# Reading a Binding Site Through Its Arginines: A Helical Minibinder on a Dehydratase

What stands out most at this site? R133, a target arginine on a strand it shares with a second arginine, R131. The target is a beta-hydroxyacyl-ACP dehydratase from a Planctomycetota bacterium, an enzyme family that removes water during fatty acid synthesis.

Target sequence: MASPPLVDLDTIDLSRTLATHADVYASLEQSGRFALLDGVLHRCEEEGVIIGFKEILADDWWAADHVPGRPIFPGALMIEAGAQLCSFDCDRRRDPEAEPVFFGFGGLNATRFRGVVEPGARLLLIAKLLRLRSTLFTYSVQGVVERKLVFETEVIGVAI

What approaches it? An 80-residue minibinder that uses its helix 2, its helix 3 and the loop between them. In the starting model, binder E42 forms a salt bridge with target R133, and binder E39 reaches the stretch from R133 to L136. Binder helix 3 covers target V158, A159 and I160.

Starting binder sequence: MTITEKLIELLEDAKEAVEGYPEENKERATEIFDKSIEELEEGDLELTPQMAKNILRYLVEYANRIGNVDIDAEELLAKN

The two are predicted to dock like this:
Amino acid sequence: MASPPLVDLDTIDLSRTLATHADVYASLEQSGRFALLDGVLHRCEEEGVIIGFKEILADDWWAADHVPGRPIFPGALMIEAGAQLCSFDCDRRRDPEAEPVFFGFGGLNATRFRGVVEPGARLLLIAKLLRLRSTLFTYSVQGVVERKLVFETEVIGVAI
Amino acid sequence: MTITEKLIELLEDAKEAVEGYPEENKERATEIFDKSIEELEEGDLELTPQMAKNILRYLVEYANRIGNVDIDAEELLAKN
Repeated sequence: MASPPLVDLDTIDLSRTLATHADVYASLEQSGRFALLDGVLHRCEEEGVIIGFKEILADDWWAADHVPGRPIFPGALMIEAGAQLCSFDCDRRRDPEAEPVFFGFGGLNATRFRGVVEPGARLLLIAKLLRLRSTLFTYSVQGVVERKLVFETEVIGVAI
Repeated sequence: MTITEKLIELLEDAKEAVEGYPEENKERATEIFDKSIEELEEGDLELTPQMAKNILRYLVEYANRIGNVDIDAEELLAKN
């Protein structure tokens, strides 16, 4: 039922931050509360893999406002964070001298929420490039907490 | 006809819609539509009808910006 892991986390060094929160959002349009990623821990261009993370905090803006008294990290924000990770990876693959291309959500396929994400968790977001073209991209995305799959989807991006 | 094939037809309609624009504008917009058609033909992308409509809208907006043309995606969708 669950898709195979996109990566073997036991083979990847996740102890160092490859890109900080500031590094990520220097490249992306999101800011403030929508700057969801805390950083990037791993990126392998050859394998098409990038791993970002978010610390799930009880006092974050969504915790009080989403469902008061039930601070569960919203599935919609997992999707958004995953898409931002795809956009960051995609931006780093583009010719920096070419005209900027922004990608919007074309759609999502096979979205499944497989576990609850609560404050105290470190949510890993793993994106694997399936296909990158000039006007379209697709990525597989998985969310993982303590080696357990909590979220998976396929993101379709389209140039805007 | 698959949803992807229908989207490709709509993009061909978009190319026809730019025929009345100056050559430079037409060429740039047409290039975007041609690339997206090629990319859709290469892929085995699973699309719903709503995804296909959204992709058309975004690609038309992109082509309009790059080519400085003013194609109406909703007009294309209404014909089909």

How firm is the evidence? No one has made or tested these binders; every structure and every binding outcome here is computed.

Each round below tests its substitutions on the current lead, which at first is the starting design.

## 1. E39Q + G43P

Can the E39Q + G43P variant out-bind the current lead? No, it is predicted to fall far short. On binder helix 2, E39 lies against target R133 and T135, and its side chain hydrogen-bonds to S134, T135 and the backbone of L136. In the loop, binder G43 only grazes target R131. The model settles on no reliable placement for either replacement. Glutamine lacks glutamate's negative charge, which may matter beside an arginine, but the two changes cannot be separated.

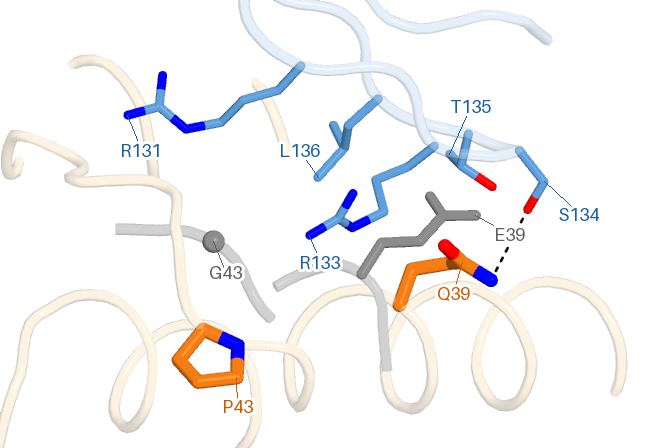
Close-up of E39Q + G43P, with the old side chains gray, the new ones orange, and target residues R131, R133, S134, T135 and L136 blue. Throughout, dashed lines are the polar contacts of just the one model drawn; some don't hold up in repeat predictions, and the text doesn't count them.

## 2. N54D

Would N54D be considered an affinity-maturing change? No, it is predicted to erode affinity, by a clear margin. Binder N54 sits on helix 3, where it lightly touches target G106. The aspartate that replaces it has no dependable position in the model. The new negative charge may be unwelcome here, although so slight a starting contact explains little of the loss.

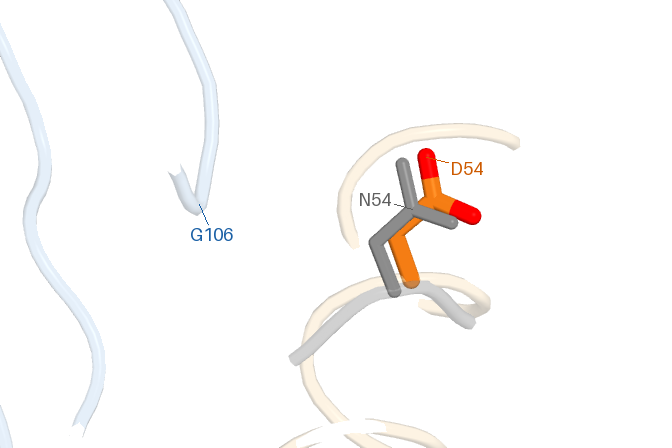
Close-up of N54D beside target residue G106.

## 3. E46P

Should I prioritize E46P when choosing which binders to make? There is no particular reason to; predicted binding is about the same, and the current lead stays. Binder E46 is a loop residue whose backbone hydrogen-bonds to target N109. With proline there, the model keeps that backbone bond. The inference is that the glutamate side chain adds little at this spot.

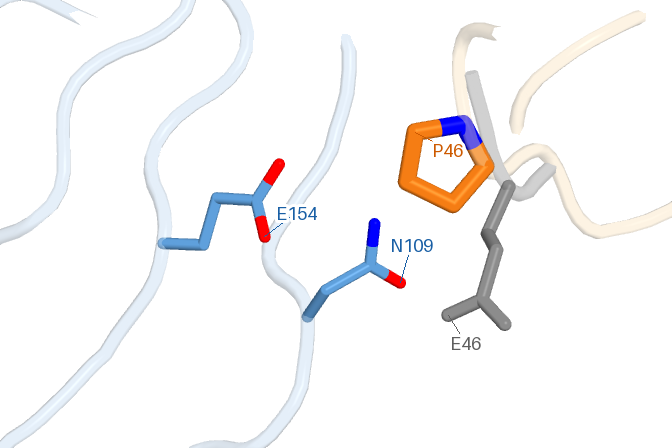
Close-up of E46P, with target residues N109 and E154.

## 4. Y62N

Is Y62N expected to increase the affinity of the binder for the target? No; a clear decrease is expected. Binder Y62, on helix 3, rests its ring against target V101, A159 and I160. Asparagine finds no well-defined place in the model. It is smaller, more polar and not aromatic, so it is probably a poor substitute against these mostly greasy neighbors.

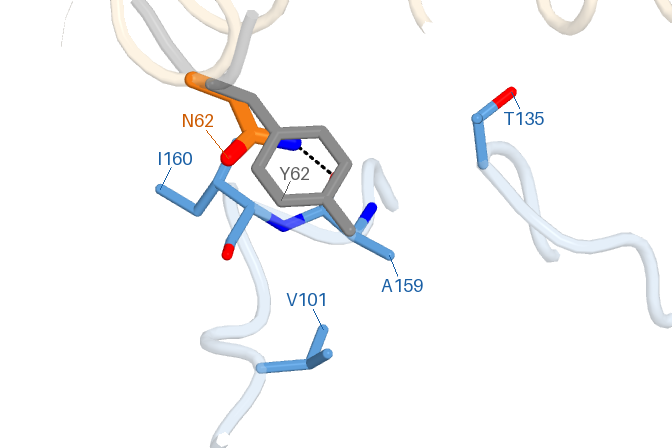
Close-up of Y62N, with target residues V101, T135, A159 and I160.

## 5. K35L

Should K35L go into an affinity-maturation round? Yes; it is predicted to boost binding by a clear margin, and K35L is carried forward in the new current lead. Binder K35, on helix 2, brushes target S134. Leucine brushes both S134 and T135, while neighboring binder E39 gives up its hydrogen bond to the S134 side chain. These small shifts do not really explain the gain.

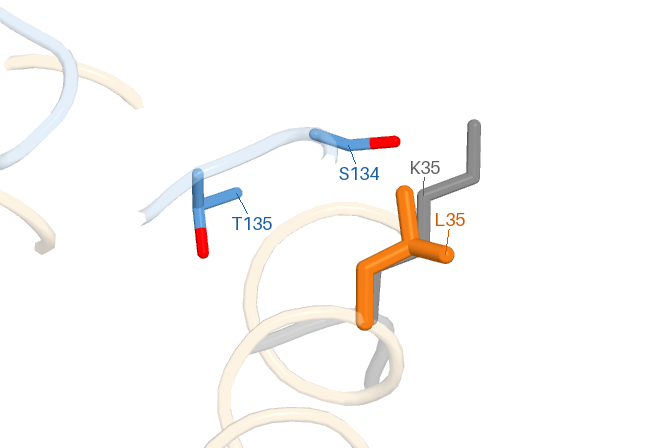
Close-up of K35L, with target residues S134 and T135.

## 6. L45N + L59Q

Does L45N + L59Q bring about stronger binding than that of the current lead? No, binding is predicted to weaken greatly. Binder L45, in the loop, sits against target I156, and binder L59, on helix 3, covers target T135 and V158. Neither polar replacement gets a trustworthy position in the model. Swapping two greasy side chains for polar amides probably costs hydrophobic contact, though the round cannot say which loss matters more.

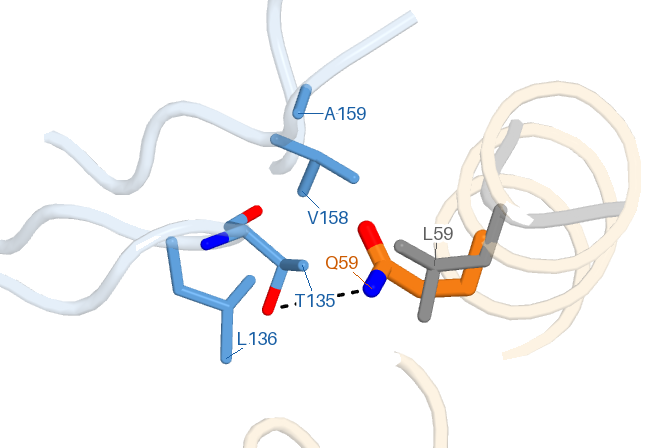
Close-up of L59Q, with target residues T135, L136, V158 and A159.

## 7. E39F + R65K

Can the E39F + R65K variant out-bind the current lead? Yes, by a large predicted margin, and both substitutions are carried forward. On helix 2, binder E39 gives up its hydrogen bonds to target S134, T135 and L136. In its place, F39 spreads over target R131, L132, R133, L136, F137 and T138, and its backbone bonds to R131. On helix 3, binder K65 keeps R65's hydrogen bond to the backbone of I160.

The surroundings shift too. Binder E38 gains a salt bridge with target R133, I32 settles against T135, and S36 trades its packing on T135 for a hydrogen bond. Binder R28 loses its salt bridge with target E99, and L40 loses its close contact with L136. A broad aromatic surface probably suits this stretch, but the round does not separate the two substitutions.

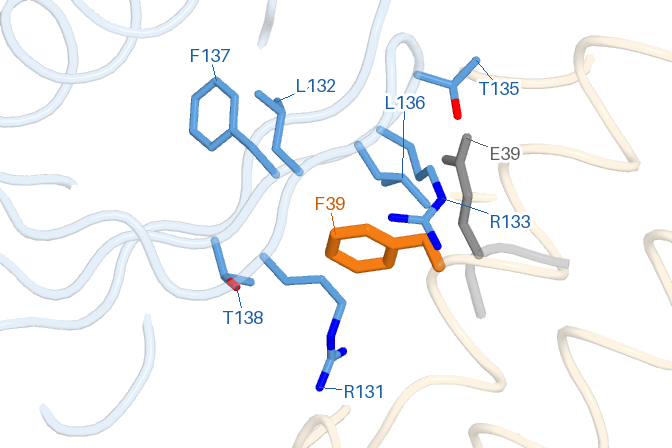
Close-up of E39F, with target residues R131, L132, R133, T135, L136, F137 and T138.

## 8. S36A + F39E

Would S36A + F39E be considered an affinity-maturing change? No, it is predicted to erode affinity severely. Both sites are on binder helix 2. Alanine at 36 cannot make the side-chain hydrogen bond that S36 offers target T135, and it merely skims that residue. Glutamate at 39 recovers its hydrogen bonds around target S134, T135 and L136 but gives up F39's wide coverage.

Binder E38 also loses its salt bridge with R133, while L40 regains its contact with L136. Lost hydrophobic coverage is a likely cause, yet the paired changes leave the blame shared.

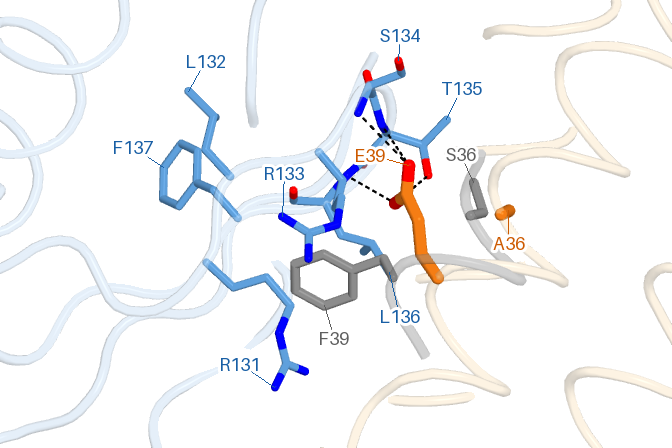
Close-up of S36A + F39E, with target residues R131, L132, R133, S134, T135, L136 and F137.

## 9. E38Q + E46D

Should I prioritize E38Q + E46D when choosing which binders to make? No, deprioritize it; binding is predicted to fall sharply. On helix 2, binder E38 holds a salt bridge with target R133, and Q38 has no lasting contact with the target. In the loop, E46's backbone hydrogen bond to target N109 dwindles to a light touch from D46. Neutral glutamine cannot form a salt bridge, which may explain part of the drop, but the round does not divide it.

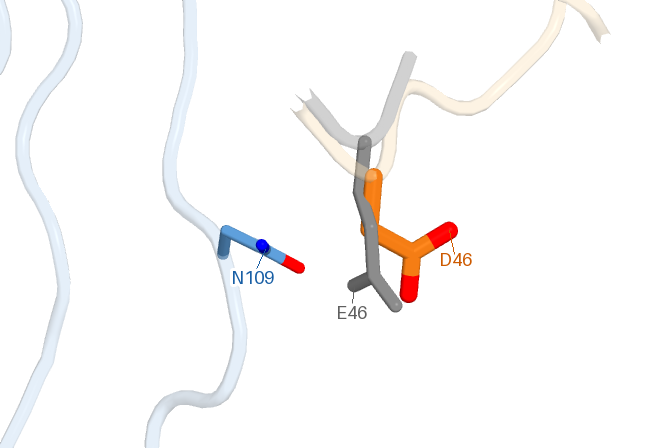
Close-up of E46D beside target residue N109.

## 10. L45F

Is L45F expected to increase the affinity of the binder for the target? No; a large decrease is expected. Loop residue L45 of the binder nestles against target I156. Phenylalanine is also hydrophobic, but the model cannot place it with any assurance. The likeliest reading is one of size: the bulkier ring may not fit where leucine does.

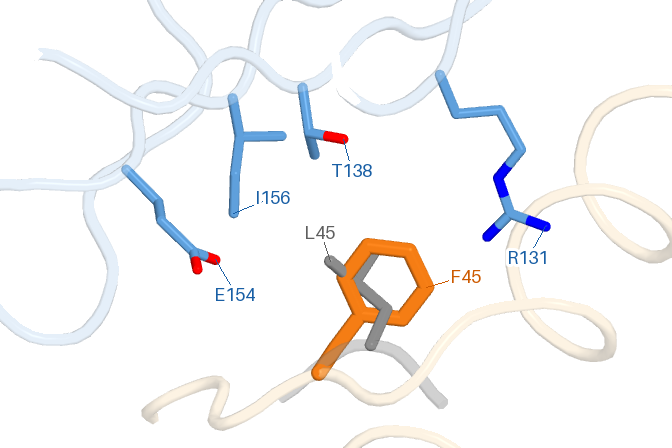
Close-up of L45F, with target residues R131, T138, E154 and I156.

## 11. L40F + K53E

Should L40F + K53E go into an affinity-maturation round? Yes; it is predicted to boost binding clearly, and both substitutions join the current lead. On helix 2, binder L40 just reaches target L136, whereas F40 makes solid contact with it. On helix 3, position 53 has no steady target contact before or after.

Nearby, the backbone of binder G43 gains a hydrogen bond to target R131, and L45 now also meets T138. The larger hydrophobic ring at 40 plausibly helps, though K53E's share remains unknown.

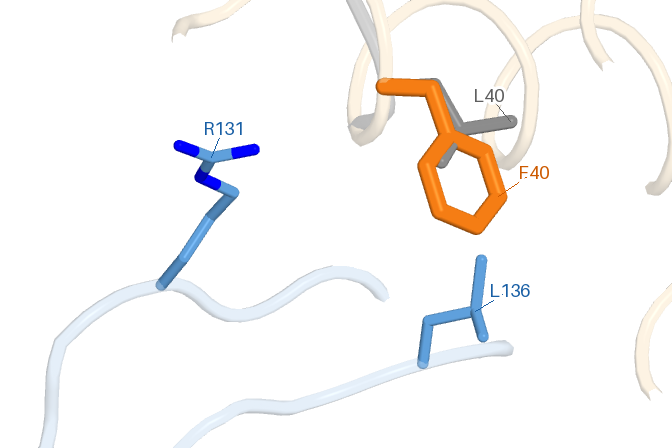
Close-up of L40F, with target residues R131 and L136.

## 12. E38L

Does E38L bring about stronger binding than that of the current lead? No, binding is predicted to weaken greatly. Binder E38, on helix 2, is paired through a salt bridge with target R133. Leucine carries no charge to answer that arginine, and the model gives it no firm position. Losing the charge pair is the probable reason, and here no second substitution clouds the result.

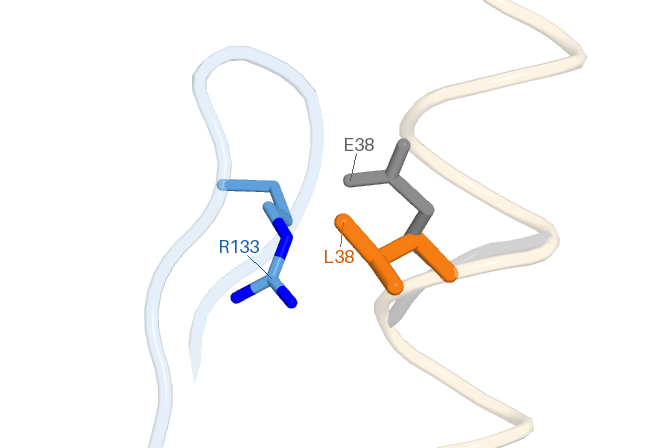
Close-up of E38L, with the variant laid onto the earlier design's pose and target residue R133 shown.

## 13. R28V

Can the R28V variant out-bind the current lead? No, it is predicted to fall far short. Binder R28 lies on helix 2, and in this lead it makes only marginal contact with target E99. Valine's position there is unresolved in the model. It removes a positive charge near an acidic residue, which may hurt, but so faint a contact does not account for so large a drop.

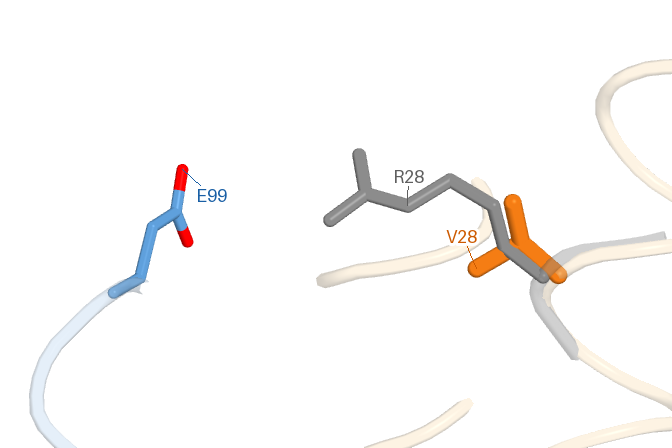
Close-up of R28V, with the variant laid onto the earlier design's pose and target residue E99 shown.

## 14. Y58S + K65W

Would Y58S + K65W be considered an affinity-maturing change? No, it is predicted to erode affinity, plainly though not drastically. Both positions are on binder helix 3. Y58 covers target V158 and I160, while S58 keeps only V158. K65 hydrogen-bonds to the backbone of I160, while W65 holds no steady contact. Serine's small size probably leaves I160 less covered, but either change could carry the loss.

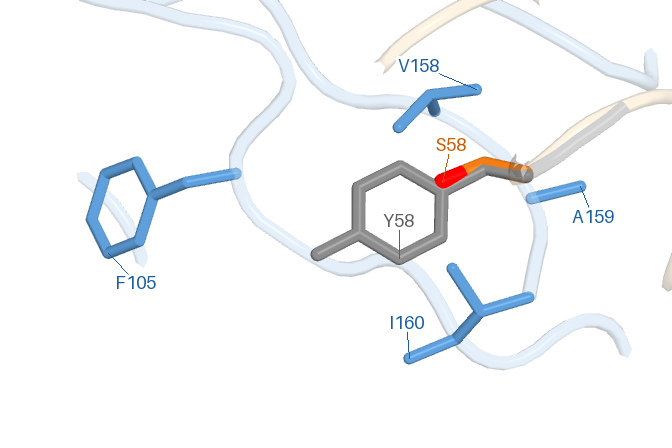
Close-up of Y58S, with target residues F105, V158, A159 and I160.

## 15. D44R + Y58I

Should I prioritize D44R + Y58I when choosing which binders to make? No, deprioritize it; binding is predicted to fall sharply. Loop residue D44 of the binder grazes target R131, and Y58 on helix 3 lies over target V158 and I160. The model is unsure where either replacement goes. An arginine at 44 would bring positive charge toward a positive target residue, a plausible penalty, but the loss of Y58's ring may count as well.

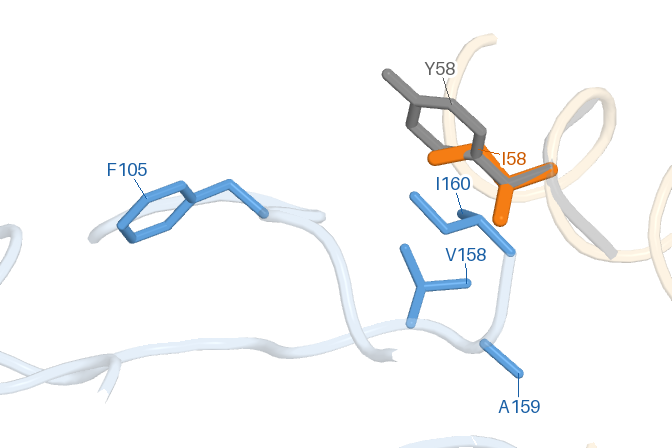
Close-up of Y58I, with the variant laid onto the earlier design's pose and target residues F105, V158, A159 and I160 shown.

## 16. F39D

Is F39D expected to increase the affinity of the binder for the target? No; a large decrease is expected. On helix 2, binder F39 spans target R131, L132, R133, L136 and F137. D39 keeps contact with only R133 and L136 from that set, adding hydrogen bonds to T135 and to the backbone of S134 and T135.

Binder R28 regains its salt bridge with target E99, but E38 loses the one with R133. The new polar contacts evidently do not compensate in the prediction, probably because a small charged side chain cannot replace a broad hydrophobic ring.

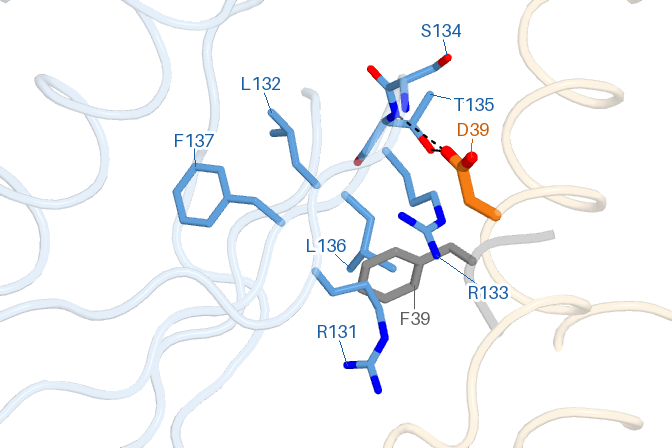
Close-up of F39D, with target residues R131, L132, R133, S134, T135, L136 and F137.

## 17. Y62W

Should Y62W go into an affinity-maturation round? No; it is predicted to undermine binding badly. On helix 3, binder Y62 touches target A159 and I160. W62 touches both and adds E99 and V101, and binder I66 also reaches E99. Meanwhile, G43's backbone bond to target R131 and K65's bond to the backbone of I160 disappear. The larger ring may disturb its surroundings, so extra contact at one position does not guarantee a better interface.

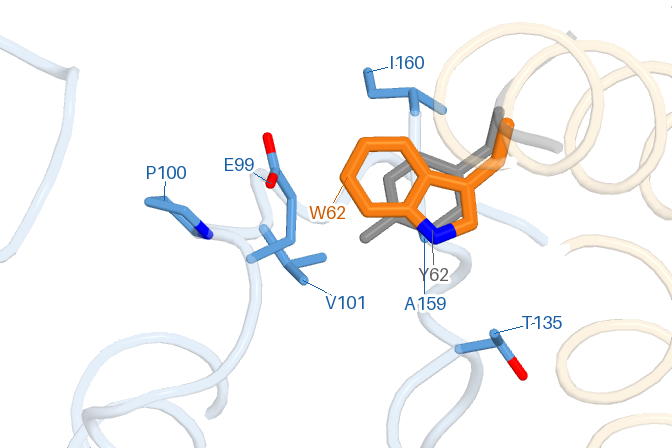
Close-up of Y62W, with target residues E99, P100, V101, T135, A159 and I160.

## The overall best design

Which design finishes on top? The lead from round 11, carrying K35L, E39F, L40F, K53E and R65K. It is predicted to bind far better than the starting design, and its modelled interface is confident.

Final binder sequence: MTITEKLIELLEDAKEAVEGYPEENKERATEIFDLSIEFFEEGDLELTPQMAENILRYLVEYANKIGNVDIDAEELLAKN

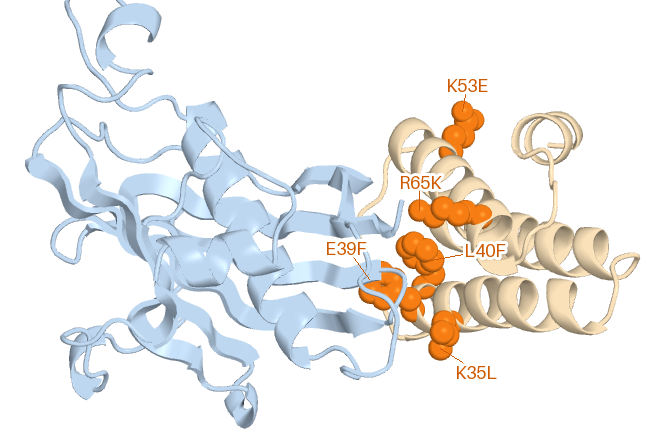
The whole final complex, with the target pale blue, the binder pale orange, and the side chains that differ from the start shown as orange spheres.

## What does this target want from a binder?

What should face the arginine strand? The predictions favor phenylalanine at binder position 39, spread across target R131 to F137; aspartate alone there costs a great deal. Beside it, position 38 wants a negative charge for target R133, since leucine alone is predicted to be far worse. Phenylalanine at 40 looks favorable against L136, although it arrived with K53E. Leucine at 35 is favored on its own, for reasons the contacts leave open.

What suits the rest of the surface? Leucine is favored at loop position 45, where phenylalanine alone fares badly and asparagine fails in a pair. Tyrosine is favored at 62 over both asparagine and tryptophan. Tyrosine at 58 also looks worth keeping, though both of its replacements were tested alongside other changes. Keeping R28 and N54 is favored too, with weaker explanations.

What should be avoided? The predictions disfavor removing the charge at 38, trading the ring at 39 for an acid, and adding bulk at 45 or 62. Position 46 appears to tolerate proline, while the effects of S36A, D44R and K65W remain tangled with their partners.